Researcher: Which surface of the target does this binder cover?

Modeller: The site is a mostly helical face of an anti-sigma regulatory factor from Eubacteriales, with both charged and hydrophobic side chains. The binder is a nanobody. All structures and effects of substitutions here are inferred from computation, not measured.

Researcher: The target sequence is: MKSADTVSLCIPLKAEYVSVVRLTASGVASRAGFDIDSIEDIKVALSEVLGKIIENQPSIDRINIDFVLQGDGISVNIDIPESIPDLFNNEEDKFALAIIKSLMDDMEMIRQDHIVITMVKKLGKAV

The starting nanobody, numbered sequentially rather than by an antibody scheme, is: QLQLVESGGGLVQPGGSLRLSCEASGFTISGLATYWYRQAPGKQRELVAFILNSRSIVYADSVKGRFTISRDNAKNTVYLQMNSLRPEDTAIYYCVTIVLTDFDRRDYWGKGTPVTVSS

The first round is V58K/Y59R/D102E. What does it do?

Modeller: It adds two positive charges to CDR2, the second binding loop, and lengthens an acidic side chain in CDR3. The starting nanobody has no reliable placement on the target, so its contacts are unknown. Computed binding goes down, and the variant cannot be placed either.

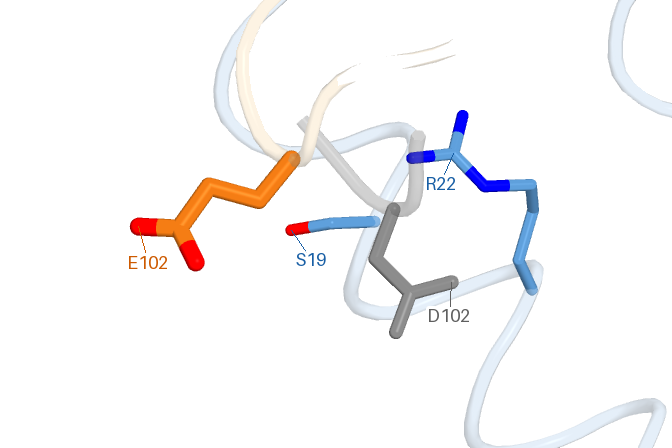
Binder substitution D102E is shown with the old side chain in gray, the new in orange, and target Ser19 and Arg22 in blue. Throughout, dashed lines are the polar contacts of just the one model drawn; only those that persist from model to model count as bonds in the text.

Researcher: What about G31W/F103N/D104M/R105D?

Modeller: A bulky tryptophan replaces glycine in CDR1, while CDR3 loses a ring and has its charges rearranged. This is expected to be a weaker binder, with no dependable contacts to explain why.

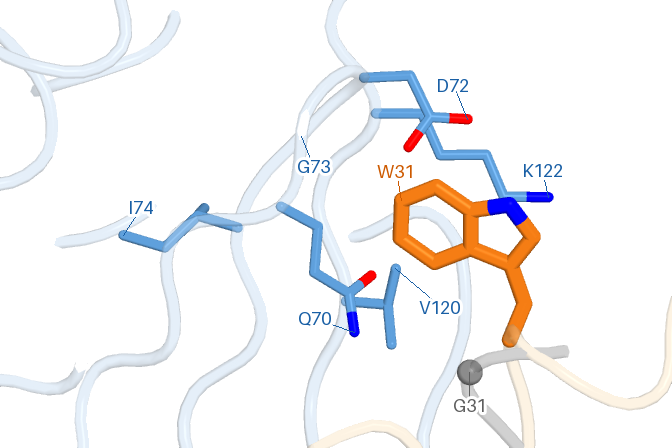
G31W is shown with target residues including Gln70, Ile74 and Val120.

Researcher: And N53S/V58P?

Modeller: This shortens a polar side chain in CDR2 and constrains the backbone with proline. Computed binding falls, and the placement stays uncertain.

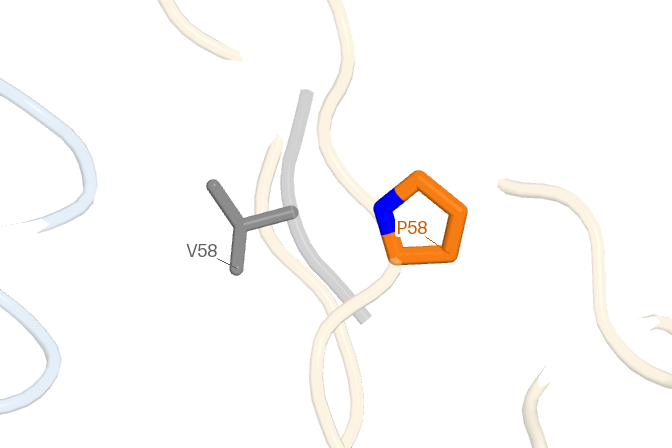
V58P is shown with no target residue near enough to draw.

Researcher: What does N53I do alone?

Modeller: It trades that CDR2 amide for a branched hydrocarbon. The prediction is weaker binding, again without a settled position on the target.

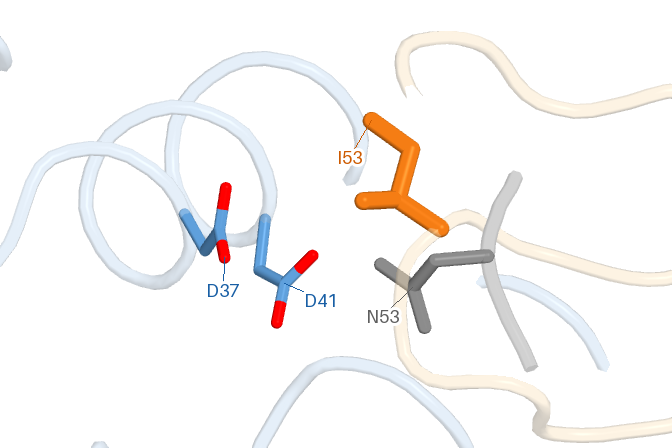
N53I is shown with target Asp37 and Asp41.

Researcher: How does T28S/G31R/R55D/D104Y fare?

Modeller: CDR1 loses a methyl group and gains a positive charge, a CDR2 charge is reversed, and a CDR3 acid becomes aromatic. Computed binding drops, for reasons the uncertain structure cannot show.

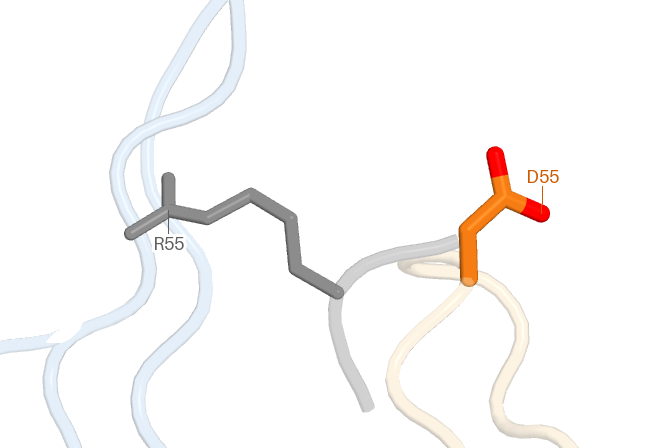
R55D is shown with no target residue within drawing range.

Researcher: And N53T?

Modeller: Threonine keeps this CDR2 position polar but branches close to the backbone. The variant is expected to bind more weakly. Neither threonine nor isoleucine matches asparagine here, though no trustworthy contacts tell us why.

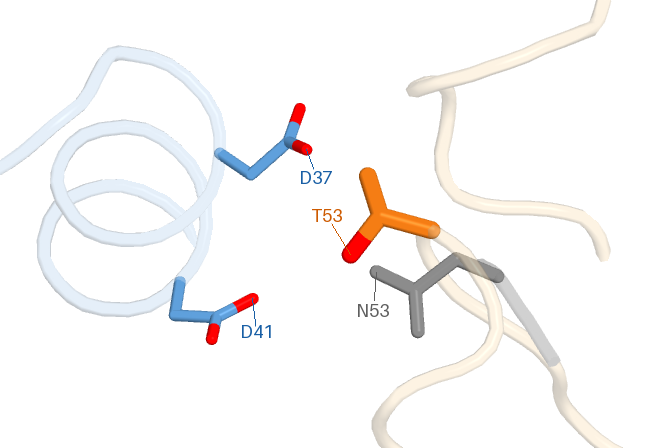
N53T is shown with target Asp37 and Asp41.

Researcher: What happens with Y35N/Y59F/T101P/F103Y?

Modeller: CDR1 loses a ring, CDR2 loses a hydroxyl, and CDR3 acquires proline and tyrosine. Computed binding goes down, with the interface still unresolved.

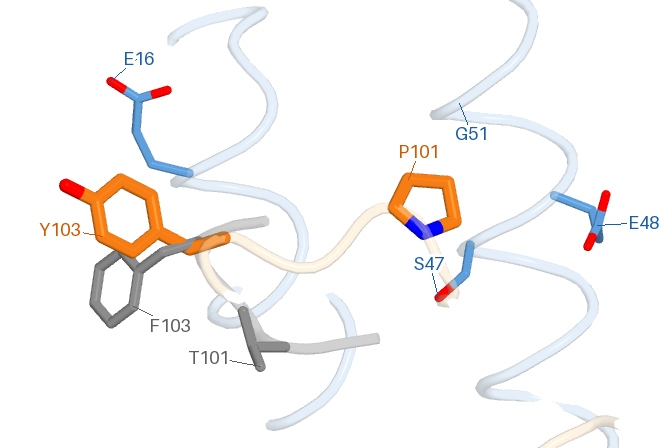
F103Y and T101P are shown with target Glu16, Ser47, Glu48 and Gly51.

Researcher: And V58S/D102L?

Modeller: A hydrophobic CDR2 position turns polar, and an acidic CDR3 position turns hydrophobic. The expected result is a weaker binder with no clear placement. The starting sequence remains the best design so far.

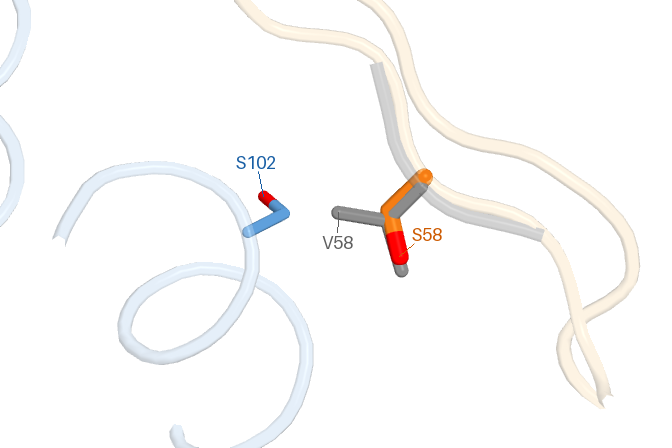
V58S is shown with target Ser102.

Researcher: What about L52F/I98V?

Modeller: A CDR2 leucine becomes aromatic, and a CDR3 isoleucine loses a carbon. Computed binding goes up, and both substitutions are carried forward.

The nanobody now has a defined position. Its Phe52 rests against target Glu40, Asp41, Val44 and Leu103, while its Val98 makes no consistent contact. The broad ring plausibly covers the valine and leucine better, but the two substitutions are not tested separately.

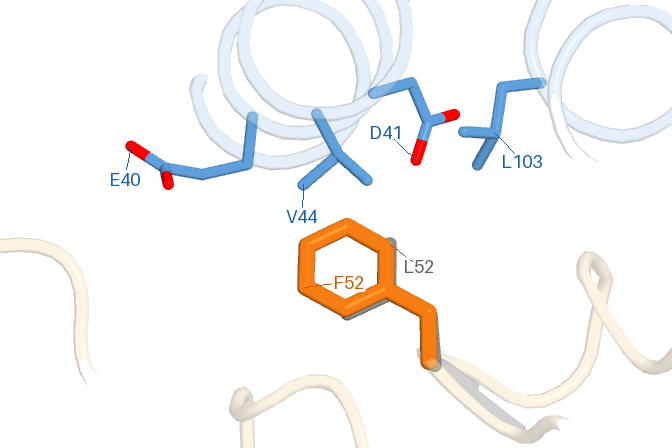
L52F is shown with target Glu40, Asp41, Val44 and Leu103.

Researcher: From there, what does F52A/N53G/V58I/D104S do?

Modeller: Besides that ring, it replaces binder Asn53, which hydrogen-bonds to target Asp41, and binder Val58, which lies against target Phe95, Ala98 and Ile99. Binder Asp104 only grazes target Arg22.

Computed binding falls sharply, and the defined placement is lost. Removing both the ring and the hydrogen bond is a likely cause, although the other changes may contribute.

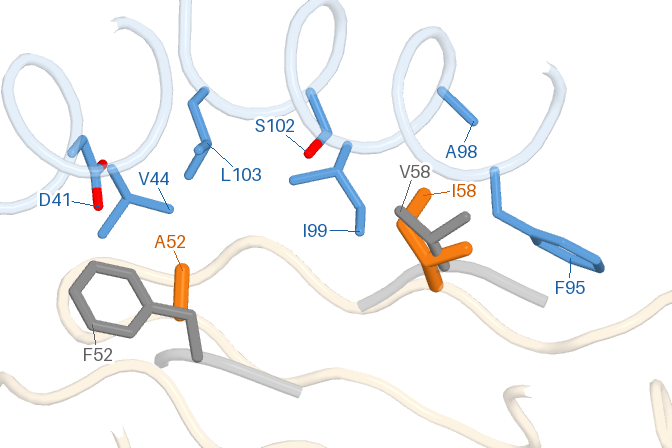
V58I and F52A are shown with target residues including Val44, Phe95, Ile99 and Leu103.

Researcher: And F52D/N53Y/R55Y?

Modeller: This replaces the same ring and amide, along with binder Arg55, which forms a salt bridge with target Asp41 but sits near the positive target Lys121.

The variant is expected to be a weaker binder and cannot be placed reliably. An aspartate facing target Glu40 and Asp41 would probably be repelled, and tyrosine cannot supply the salt bridge. L52F/I98V remains the best design so far.

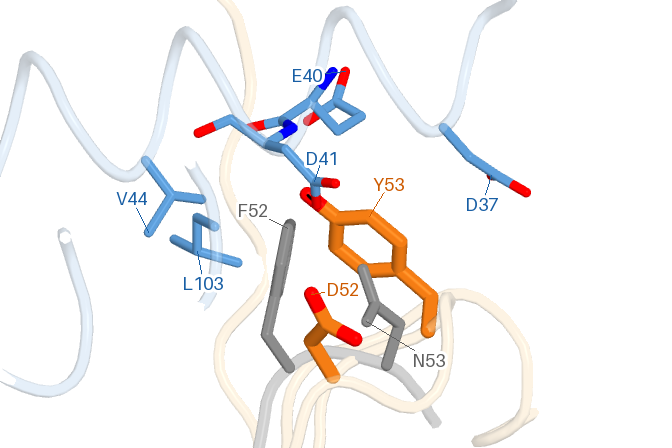
N53Y and F52D are shown with target residues including Asp37, Glu40 and Asp41.

Researcher: What does A33Q do?

Modeller: Binder Ala33, in CDR1, has no lasting contact with the target. With glutamine, computed binding rises greatly, and the substitution is kept.

The longer side chain reaches target Val44, suggesting that it fills space alanine leaves empty. Binder Arg55 is also no longer close to target Lys121, which may ease repulsion.

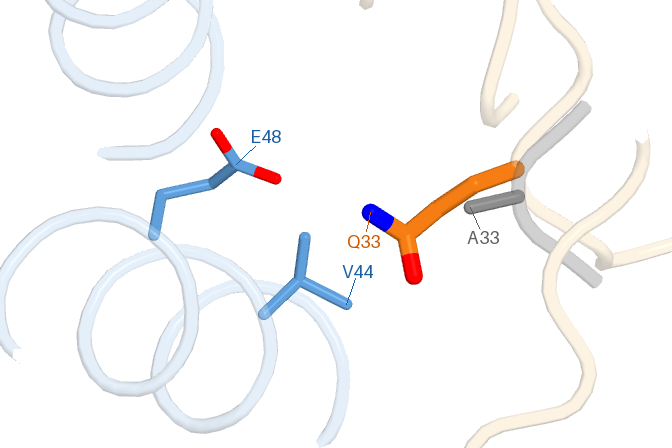
A33Q is shown with target Val44 and Glu48.

Researcher: How about the round with S56A/F103I/D104G?

Modeller: Binder Ser56, in CDR2, brushes target Ser102 and Leu103. In CDR3, Phe103 leans on target Leu23, and Asp104 skims target Arg22. This is expected to be a stronger binder and becomes the best design so far.

Binder Ala56 now nestles against target Leu103, and the backbone of Gly104 hydrogen-bonds to target Arg22. Binder Ile103 only just reaches target Ser19, and framework Ala60 loses contact with target Phe95. A nonpolar methyl beside leucine and a more flexible loop may outweigh the lost packing, but no substitution can be singled out.

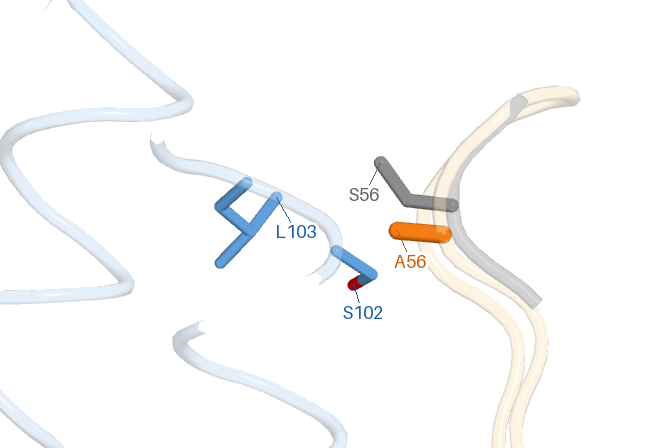
S56A is shown with target Ser102 and Leu103.

Researcher: And Q33P/V99I/T101S/D107T?

Modeller: Binder Gln33 touches target Val44, and the backbone of binder Thr101 hydrogen-bonds to target Arg22. Val99 and Asp107, in CDR3, have no regular partners. Computed binding goes down steeply, so nothing is kept.

Binder Pro33, Ile99 and Thr107 make no stable contacts, and Ser101 merely brushes target Ser19. The backbone bonds from positions 101 and 104 to target Arg22 disappear, as does the packing of binder Tyr35 against target Phe95. Losing the glutamine's reach and the hold on the arginine probably both matter.

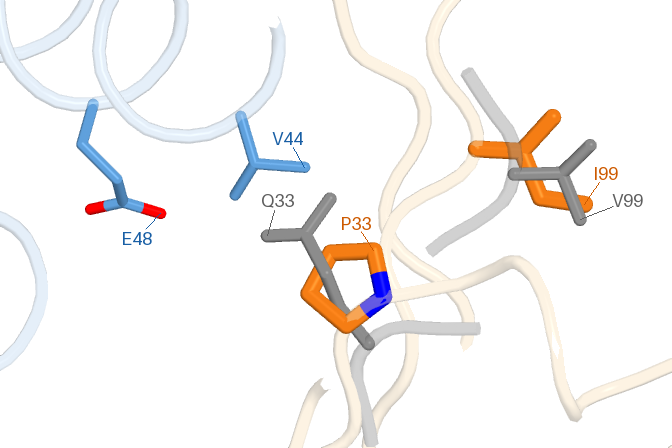
Q33P and V99I are shown with target Val44 and Glu48.

Researcher: What happens with Y35D/F50T/A56S/D102F?

Modeller: Binder Tyr35 hydrogen-bonds to target Glu48 and, together with Phe50 in CDR2, covers target Phe95 and Ile99. Binder Ala56 meets target Leu103, and binder Asp102 lies against target Leu23.

This is expected to be a much weaker binder and is set aside. Its placement is too uncertain to give new contacts, but stripping two rings from a hydrophobic patch is a plausible cause.

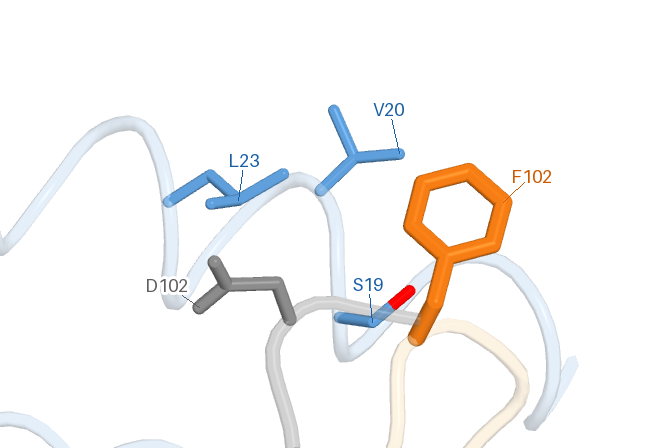
D102F is shown with target Ser19, Val20 and Leu23.

Researcher: And I29L/T34N/R105E/R106P?

Modeller: Ile29 and Thr34 in CDR1 and Arg106 in CDR3 have no persistent target contacts. Binder Arg105 lightly touches target Arg22 and Glu48. Computed binding goes up, and all four substitutions are kept.

Binder Glu105 lies along target Arg22, forms a salt bridge with it, and hydrogen-bonds to target Ser47. The other three still lack regular partners. Elsewhere, binder Ala60 regains contact with target Phe95 as binder Tyr35 loses it, and framework Asp61 comes near the similarly charged target Glu91. Reversing the charge beside the arginine is the likeliest explanation, though the other substitutions could help by shaping the loops.

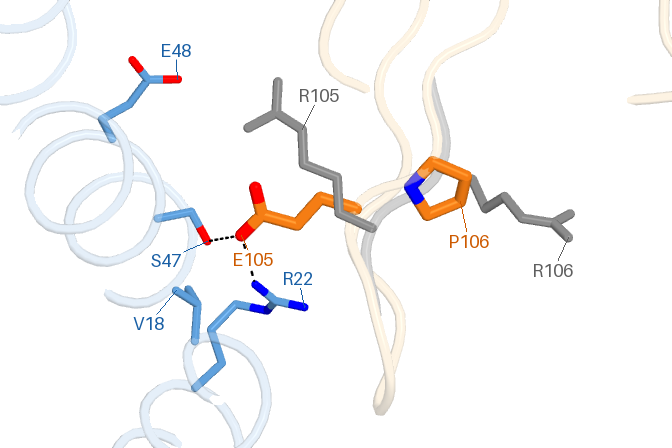
R105E and R106P are shown with target Val18, Arg22, Ser47 and Glu48.

Researcher: Which design is best overall?

Modeller: That one, which combines L52F/I98V, A33Q, S56A/F103I/D104G and I29L/T34N/R105E/R106P. It is expected to be a far stronger binder than the start, and its interface is predicted with confidence.

Its sequence is: QLQLVESGGGLVQPGGSLRLSCEASGFTLSGLQNYWYRQAPGKQRELVAFIFNSRAIVYADSVKGRFTISRDNAKNTVYLQMNSLRPEDTAIYYCVTVVLTDIGEPDYWGKGTPVTVSS

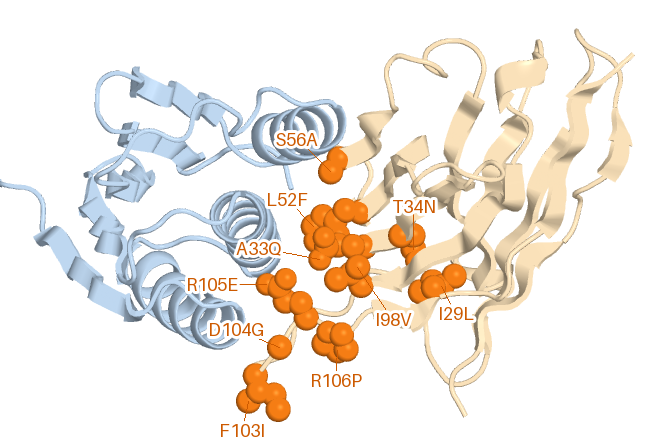
The whole complex shows the target in pale blue and the binder in pale orange, with side chains that differ from the start as orange spheres.

Researcher: So what does this target want from a binder?

Modeller: The predictions favor hydrophobic cover for target Phe95, Ala98 and Ile99, supplied by binder Phe50 and Val58 with framework Leu47 and Ala60. Around target Val44 and Leu103, they favor an aromatic ring at binder position 52, a small nonpolar residue at 56, and glutamine's reach at 33, the only gain traced to a single substitution.

They also favor complementary polar partners. Binder Asn53 and Arg55 engage target Asp41, and binder Tyr35 hydrogen-bonds to target Glu48. CDR3 holds target Arg22 through an acid at 105 and the backbone at 101 and 104, with Leu100 lying alongside, while binder Asp102 meets target Ser19 and Leu23.

The modelled results argue against isoleucine or threonine at 53, at least in the starting nanobody. They also discourage a tiny or acidic residue at 52, proline at 33, a positive charge at 105, and removing the rings at 35 and 50, although those warnings all come from rounds with several substitutions at once.